# Fitting a nanobody to a bacterial multi-ubiquitin domain protein

A surface that mixes hydrophobic side chains, acidic groups and backbone amides poses a chemical problem: a binder must cover the oily patches without leaving polar groups stranded, away from both water and a partner. Here that surface belongs to a bacterial multi-ubiquitin domain-containing protein, and the binder is a 124-residue nanobody.

Target sequence: MNVEAKQSDHGAAVAELAGQKFFINIEGQEYLWNKPTITVQEIRQLGNLPTDMPVVCEDVEGRERTLAEDEIVTIKPGHRHGRAPKYKRG

Starting nanobody: QVQLQESGGGLVQAGGSLRLSCAASGRTDSIEGMGWFRQAPGKEREFVAAVRWSSGSTYYADSVKGRFTISRDNAKNTVFLQMNSLKPEDTAVYYCAGLSLPRGSGGVVKIMYWGKGTQVTVSS

A model of the two together, with the target as the first chain:
């Protein structure tokens, strides 16, 4: 065990791993989250999304909506999130 | 890329034990740990246990603490889940995962790779 790894293992994310029960999908990648809610700004930070593009949510039936910038999003199984326009530029 | 192969699932009576294995192959130097998740029918996938490669530190969900033990084989990029004192509520598909385990506070665990899953069924 090296000193750097030992110091990093004590961070907040590591301490909360057992309590991270929520999966949020951002542009095809899954992230563990420790709260049932997430803000649009948190979605951008987590997925490294641009600040000048809207964030959208796609439900399990493929229906999209644009999230309000001040919205607190409830994490729901099967929902996907990403930058807009997602698949419509094509 | 990384391929994850689970094995060891099956049918067992309550109170019994099973040992799951997950072997990682490919470019495994990109993962910082490995873990187990499970999903029962009609329920969300949930965390079970994880181990960090660099330190060997282990993490458990409260529901399995004291009954399950995660361990690793350093030479083979393989993790094991020893499941003792099994209960019917442990019935699920168990998925191995390759993890990004950030250092320091504020980092979020990312699931880099999922295995195919192995069924564990605990009969009463």
């Amino acid at each position: 065990m090296n000193v750097e790894a030992k110091q990093s293992d004590h961070g907040a994310a590591v301490a909360e791993l057992a309590g991270q029960k929520f999966f949020i999908n951002i542009e095809g990648q899954e992230y563990l989250w420790n709260k049932p809610t997430i803000t649009v700004q948190e979605i951008r930070q987590l997925g490294n999304l641009p600040t000048d593009m809207p964030v959208v949510c796609e439900d399990v039936e493929g229906r999209e909506r644009t999230l309000a910038e001040d919205e607190i999003v409830t994490i729901k199984p099967g929902h996907r999130h990403g930058r807009a326009p997602k698949y419509k530029r094509g | 890329q990384v391929q994850l192969q689970e094995s060891g699932g099956g049918l067992v009576q309550a109170g019994g034990s099973l040992r799951l294995s997950c072997a990682a192959s490919g470019r495994t130097d990109s993962i910082e740990g490995m873990g187990w998740f499970r999903q029962a029918p009609g329920k969300e996938r949930e965390f079970v246990a994880a181990v960090r490669w660099s330190s060997g530190s282990t993490y458990y969900a409260d529901s399995v603490k004291g009954r399950f033990t995660i361990s690793r084989d350093n030479a083979k990029n393989t993790v094991f889940l020893q499941m003792n004192s099994l209960k019917p509520e442990d019935t699920a598909v168990y998925y191995c995962a390759g993890l990004s385990l950030p250092r320091g506070s504020g980092g979020v665990v990312k699931i880099m790779y999922w295995g195919k899953g192995t069924q564990v069924t605990v009969s009463s």

Every structure and effect described here comes from computer prediction rather than measurement. Numbering is sequential along each chain, not by an antibody scheme. Each trial edits the nanobody and is compared with the best design so far, called the parent sequence.

## The CDR loops and the target surface

Is the variant with p.Arg52Ser, p.Tyr59His, p.Leu101Arg and p.Ser105Phe predicted to hold the target as well as the starting design? Yes, and far better. The start has no reliable binding geometry. Now His59 in CDR2 hydrogen-bonds to the backbone of target Ala15 and rests against that residue and Leu17. Phe105 in CDR3 meets target Trp33, Gln45 and Leu46, a largely hydrophobic patch suited to an aromatic ring. Ser52 and Arg101 make little contact. No edit can be credited alone, and all four carry forward.

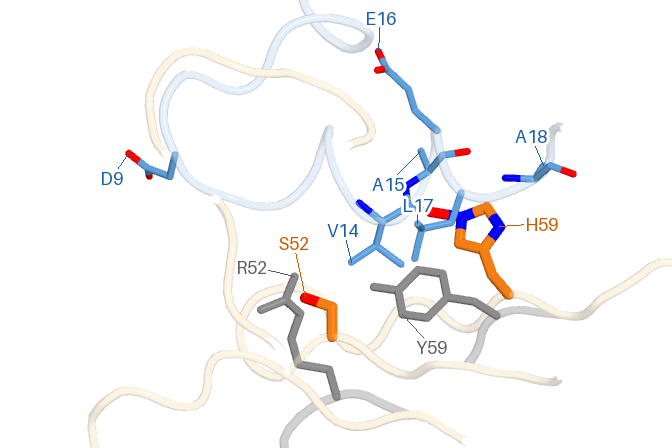
The p.Tyr59His and p.Arg52Ser edits near target Asp9 and Val14 to Ala18, with old side chains gray, new ones orange and target residues blue. Here and below, any dashes link polar atoms that lie close in one sampled model; some don't hold up in repeat predictions, and the text doesn't count them.

Is predicted binding gained or reduced with p.Arg101Tyr, p.Pro102Phe, p.Gly107Asn and p.Val109Met? Greatly reduced. In the parent's CDR3, Pro102 lies against target Tyr31 and Leu46, while Val109 touches target Leu17 and pairs backbones with Leu32. The variant has no dependable placement. Added bulk may disrupt this loop, but the edit responsible is unknown.

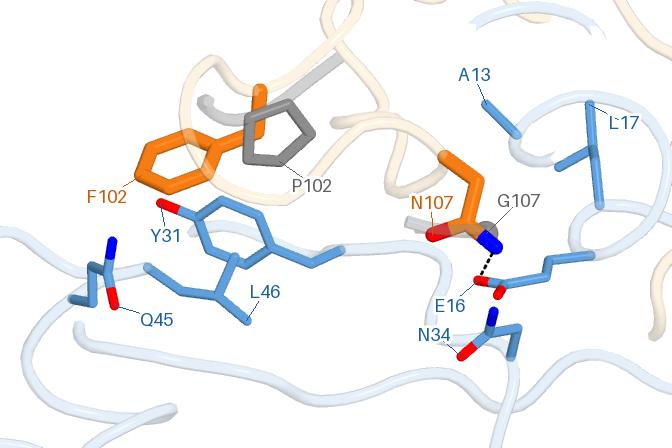
The p.Gly107Asn and p.Pro102Phe edits with target Glu16, Leu17, Tyr31 and Leu46.

Is p.Gly33Ala, in CDR1, a gain-of-affinity substitution? Yes, predicted affinity improves. Gly33 has no lasting contact, whereas the new methyl group grazes target Ala13 and Val14. The binder shifts, bringing Arg101 and Val109 against target Glu16 and Ile111 against target Leu32. The benefit probably comes from this reseating more than from the methyl's own contact. Ala33 joins the parent sequence.

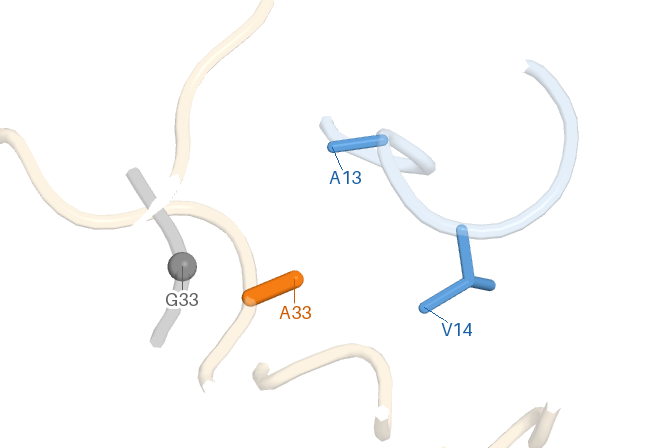
The p.Gly33Ala edit beside target Ala13 and Val14.

How do p.Arg101Leu and p.Lys110His, both in CDR3, look for binding? Poor; predicted binding deteriorates sharply. Leu101 touches target His10, Ala13 and Val14 but cannot keep arginine's salt bridge to target Glu16. His110 retains lysine's contacts with target Gln29 and Tyr31, adding a hydrogen bond to Gln29. The lost charge pair may outweigh these gains, though neither edit is isolated.

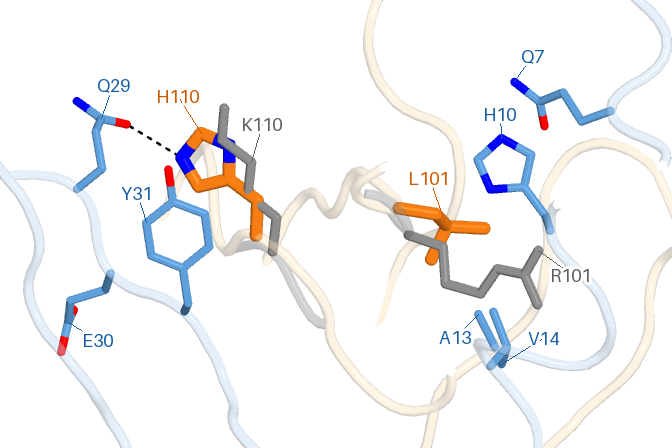
The p.Arg101Leu and p.Lys110His edits with target His10, Val14, Gln29 and Tyr31.

What is the likely effect of p.Arg103Ile in CDR3? Likely a large loss in binding. Arg103 has no persistent contact, while isoleucine reaches target Tyr31 and Leu46. However, binder Pro102 loses target Leu46, and Arg101 and Gly107 lose packing and a hydrogen bond, respectively, with target Glu16. The new hydrophobic group seems to compete with its neighbor and disturb the loop.

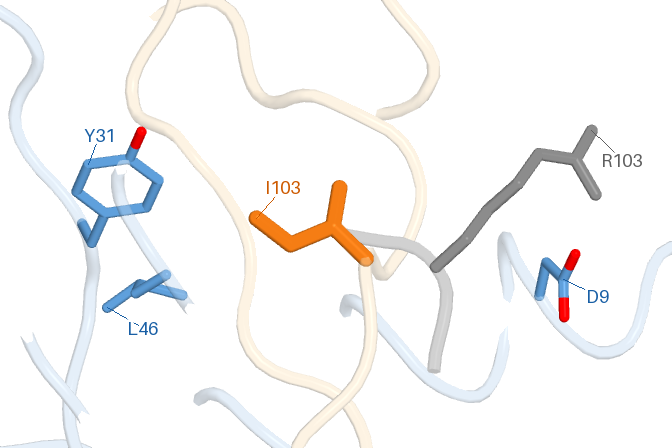
The p.Arg103Ile edit with target Asp9, Tyr31 and Leu46.

Does the p.Ala33Ser variant show enhanced predicted affinity over the parent sequence? No, it is much diminished. Serine loses alanine's light touch on target Ala13 and Val14. As the binder moves, His59, Arg101 and Pro102 lose packing against target Leu17, Glu16 and Leu46, respectively. A hydroxyl probably suits this nonpolar spot less well than a bare methyl.

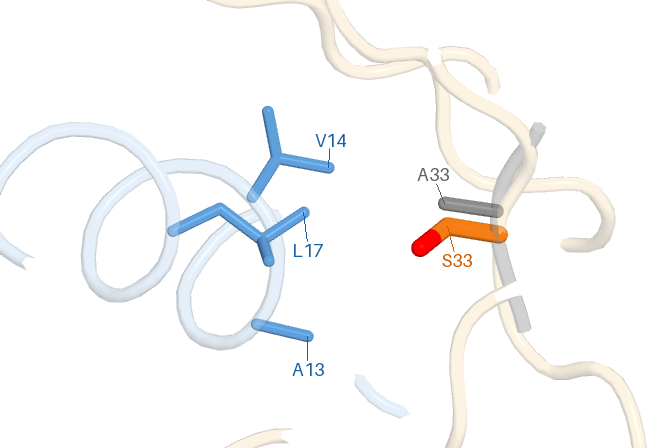
The p.Ala33Ser edit near target Ala13, Val14 and Leu17.

## The target's helix and strand edge

With p.His59Met and p.Phe105Val, is the nanobody expected to hold on as well as before? No, far less well. Parent His59 hydrogen-bonds to the backbone of target Leu17, which methionine's side chain is ill-equipped to do. Val105 loses phenylalanine's contacts with target Trp33, Gln45 and Leu46. The binder docks differently, with Met59 against target Lys21 and Leu32 to Asn34, suggesting that one or both original residues help set its orientation.

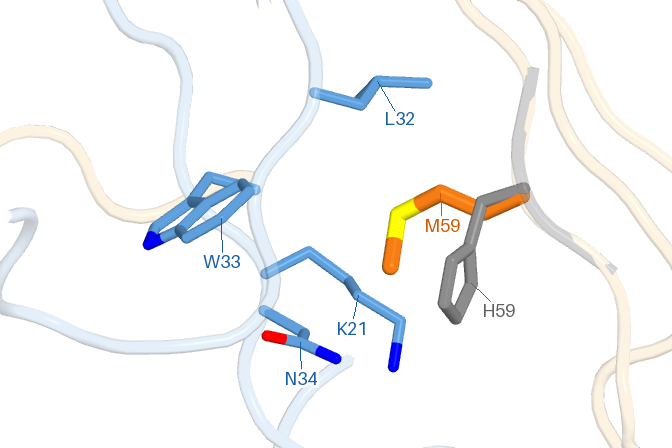
The p.His59Met edit by target Lys21, Leu32, Trp33 and Asn34, with the old binder laid onto the new pose.

Do p.Ala33Phe, p.Ser52Arg, p.His59Tyr and p.Val108Thr gain or reduce predicted binding? They reduce it greatly. The bulky Phe33 and Arg52 find no stable partners, where their small predecessors touch target Val14. Tyr59 reaches that valine but lacks histidine's backbone hydrogen bond. In CDR3, Thr108 trades packing on target Tyr31, Trp33 and Leu46 for a hydrogen bond to the Leu32 backbone. Crowding near the helix is plausible, but unproven.

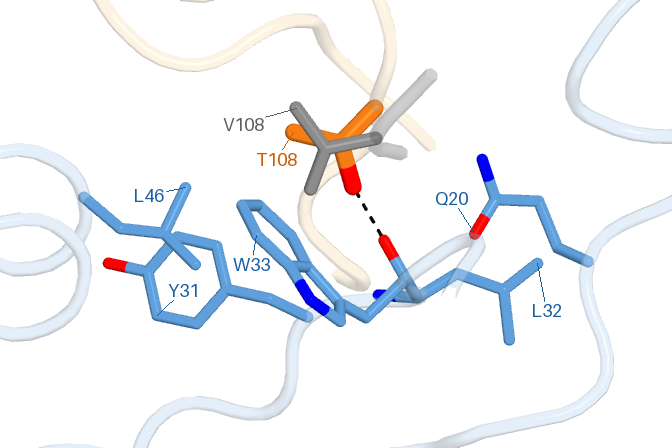
The p.Val108Thr edit with target Tyr31, Leu32, Trp33 and Leu46.

Is p.Lys110Asn a gain-of-affinity substitution? No, it strongly reduces predicted affinity. Lysine's long chain lies along target Gln29 and Tyr31. The shorter asparagine instead meets target Glu16 and pairs backbones with Leu32, while framework Phe37 moves from target Leu32 to Leu17. CDR3 appears to slip along the strand, so lysine may help keep it aligned.

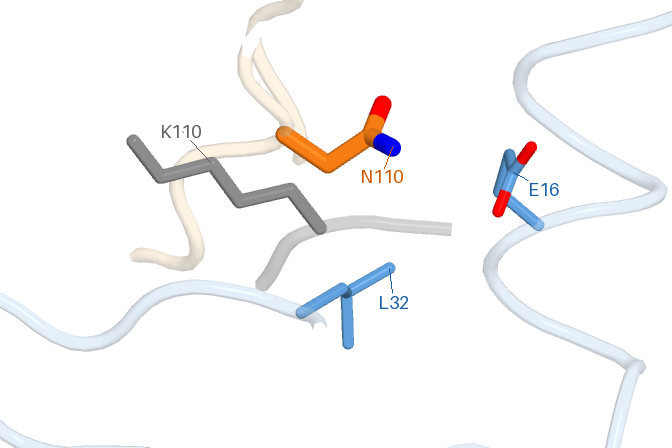
The p.Lys110Asn edit by target Glu16 and Leu32, with the old binder laid onto the new pose.

How do p.Glu32Asp in CDR1 and p.Val108Ser in CDR3 look for binding? Promising: predicted binding improves. Glu32 touches target Gly11, whereas the shorter Asp32 sits against target His10 and Val14. Ser108 gives up target Tyr31 and Leu46, keeps Trp33, and hydrogen-bonds to the Leu32 backbone. The binder shifts, settling Ala33 onto target Val14 and Ala15. Thr108 makes a similar bond in a losing variant, so that bond is no guarantee. Both edits enter the parent sequence, their shares unresolved.

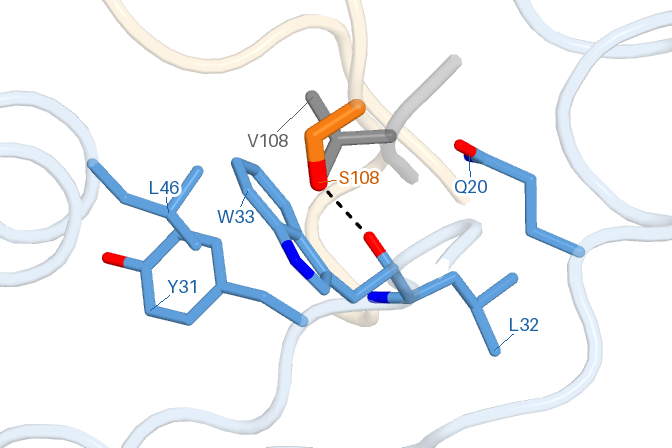
The p.Val108Ser edit with target Tyr31, Leu32, Trp33 and Leu46.

What is the likely effect of p.Ser52Thr and p.Ser57Glu in CDR2? Likely a loss in binding. Parent Ser52 now hydrogen-bonds to target Asp9 and touches Gly11, while Ser57 rests on target Ala12. Both replacements merely brush target Ala15, and binder Ser55 also loses its bond to Asp9. Threonine's extra methyl, or glutamate's length and charge, may push the loop off this acidic residue.

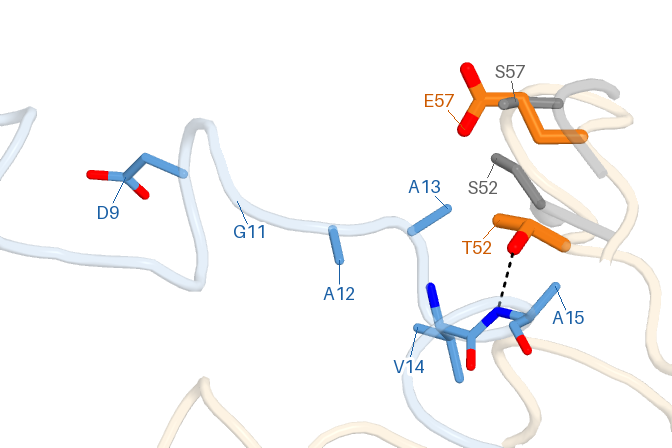
The p.Ser52Thr and p.Ser57Glu edits with target Asp9, Gly11, Ala12 and Ala15.

## CDR3 and its neighbors

Do p.Asp32Asn, p.Ser100Phe, p.Gly107His and p.Ser108Tyr enhance predicted affinity over the parent sequence? No, it falls steeply. Asp32 loses its charge beside target His10, and rings replace three small CDR3 residues near target Val14, Leu17 and Trp33. The rings may not fit, but without a credible modelled complex the cause stays open.

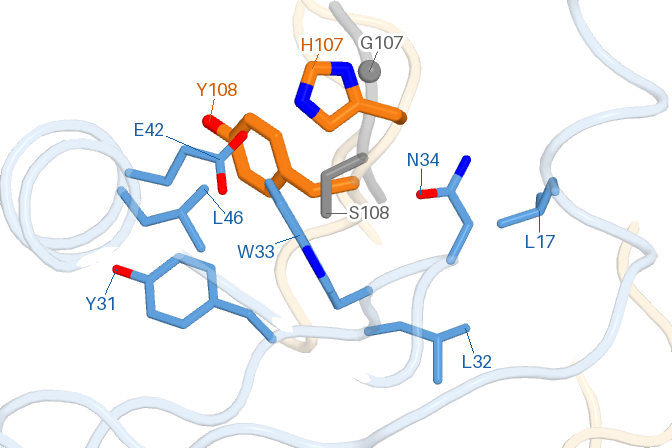
The p.Ser108Tyr and p.Gly107His edits with target Leu17, Tyr31, Leu32 and Trp33.

Is the p.Ser108Pro variant predicted to hold the target as well as before? No, far less well, and no reliable placement emerges. Proline removes the hydroxyl that bonds to the backbone of target Leu32. Yet valine also lacks one and supports a modelled complex, so proline's constrained backbone, right beside the strand-pairing Val109, is the likelier problem.

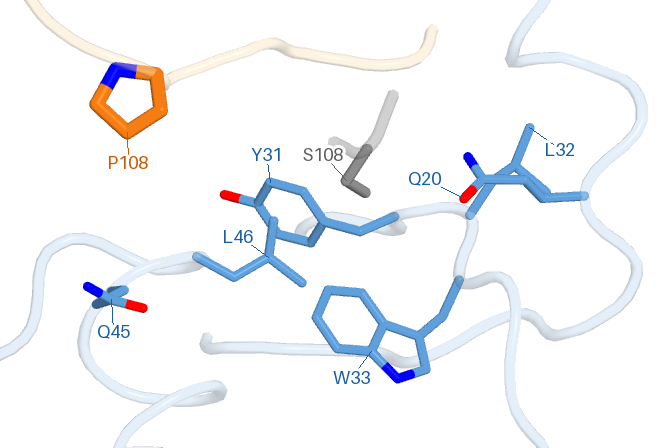
The p.Ser108Pro edit near target Tyr31, Leu32 and Trp33, with the variant laid onto the earlier design's pose.

Is predicted binding gained or reduced with p.Arg101Leu and p.Pro102Ser? Much reduced. Leu101 covers target His10, Ala13 and Val14, but Ser102 abandons proline's contacts with target Tyr31 and Leu46. Binder Asp32 and Ala33 also come off target Val14. Arg101 only skims the target in this parent, so a broken salt bridge is no explanation here; losing proline's rigid, nonpolar ring may be.

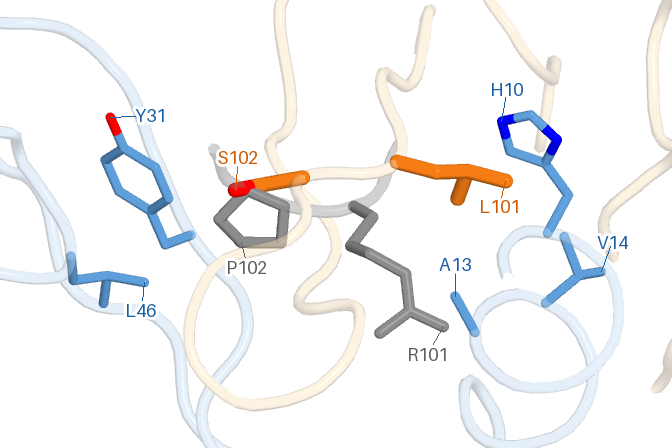
The p.Arg101Leu and p.Pro102Ser edits with target His10, Val14, Tyr31 and Leu46.

Do p.Ala33Gly, p.Ala50Gly, p.Ser52Thr and p.Pro102Asp make a gain-of-affinity combination? No, predicted affinity drops sharply. The glycines remove methyl groups that cover target Ala15, one in CDR1 and one in CDR2. Thr52 moves to target Val14, and the CDR2 hydrogen bonds to target Asp9 disappear. Charged Asp102 leaves target Tyr31 and Leu46. Any of these losses could contribute.

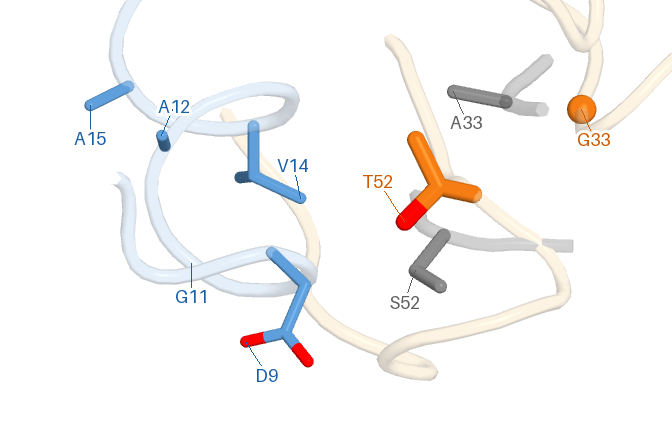
The p.Ser52Thr and p.Ala33Gly edits with target Asp9, Gly11, Val14 and Ala15.

## CDR2 and CDR3 along the helix

How do p.Ser52Asn, p.Leu99Glu, p.Gly106Ser and p.Gly107Leu look for binding? Poor; predicted binding deteriorates greatly, with no trustworthy geometry. The edits alter a hydrogen-bond partner of target Asp9, put a charge where Leu99 covers target Val14, and replace two flexible glycines near target Leu17. Each is a reasonable suspect, and none is tested alone.

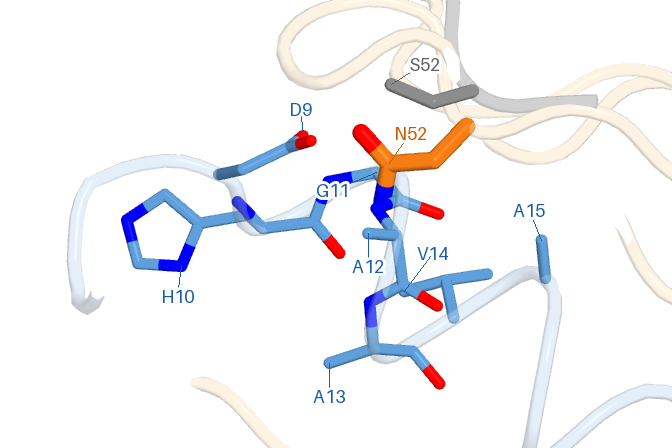
The p.Ser52Asn edit near target Asp9 to Ala15, with the variant laid onto the earlier design's pose.

What is the likely effect of p.Ser52Arg, p.His59Tyr, p.Arg101Leu and p.Phe105Ser? Likely a large loss in binding. These edits reverse the first trial, removing Ser52 from target Asp9, His59 from target Ala15 and Glu16, and Phe105 from target Trp33 and Leu46. The complex becomes uncertain again, suggesting that the later gains depend on at least part of that original set.

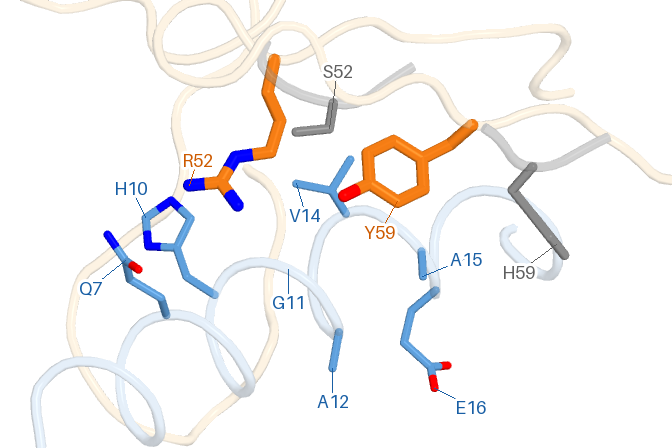
The p.Ser52Arg and p.His59Tyr edits with target Gly11, Ala12, Ala15 and Glu16.

Does the variant with p.Ser52His, p.His59Arg, p.Arg101Phe and p.Lys110Met show enhanced predicted affinity over the parent sequence? No, it is greatly diminished. Larger CDR2 side chains replace those fitted against target Gly11 and Ala15, and CDR3 loses two positive charges, including the lysine along target Gln29 and Tyr31. No convincing complex results, so contacts cannot separate these effects.

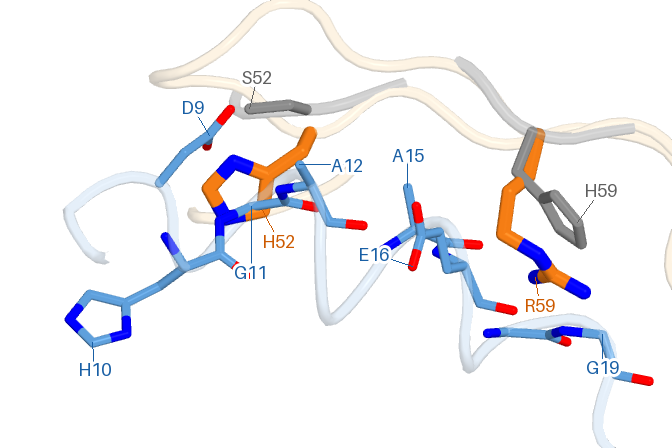
The p.His59Arg and p.Ser52His edits near target Asp9, Gly11, Ala15 and Glu16, with the variant laid onto the earlier design's pose.

## What the target wants

The best design carries p.Glu32Asp, p.Gly33Ala, p.Arg52Ser, p.Tyr59His, p.Leu101Arg, p.Ser105Phe and p.Val108Ser. It has a confidently modelled interface and is predicted to bind far better than the start.

Final nanobody: QVQLQESGGGLVQAGGSLRLSCAASGRTDSIDAMGWFRQAPGKEREFVAAVSWSSGSTHYADSVKGRFTISRDNAKNTVFLQMNSLKPEDTAVYYCAGLSRPRGFGGSVKIMYWGKGTQVTVSS

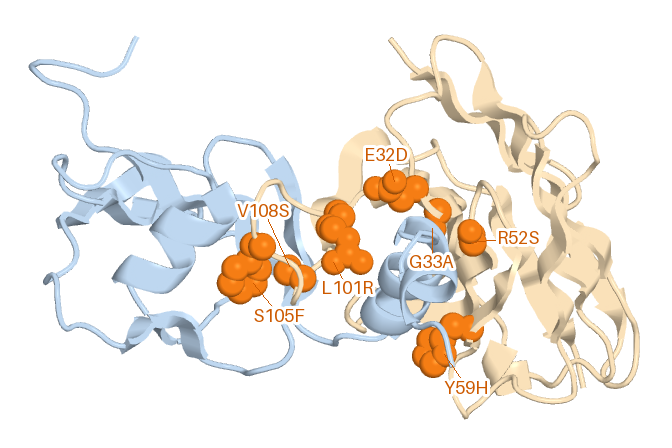
The final complex, with the target pale blue, the binder pale orange and side chains that differ from the start as orange spheres.

Along the target's helix, the predictions favor compact binder residues: Asp32 by His10, Ala33 and Ala50 over Ala15, and serines 52 and 55 hydrogen-bonding to nearby Asp9. Binder His59 and Leu99 add packing on this face.

Along the target's strand, they favor an aligned CDR3, with hydrophobic Val109 and Ile111 pairing backbones with target Leu32 and Glu30, Ser108 bonding to the Leu32 backbone, and the long Lys110 lying on target Tyr31. Binder Pro102 and Phe105 supply nonpolar rings around target Leu46, while framework Phe37, Arg45 and Trp114 cover target Phe23.

Single edits argue most directly against serine at binder position 33, isoleucine at 103, proline at 108 and asparagine at 110. Combined edits suggest, less firmly, keeping Arg101 and Pro102 and avoiding added bulk at 52 and 107. Throughout, the predictions favor a new contact only when the rest of the interface stays well seated.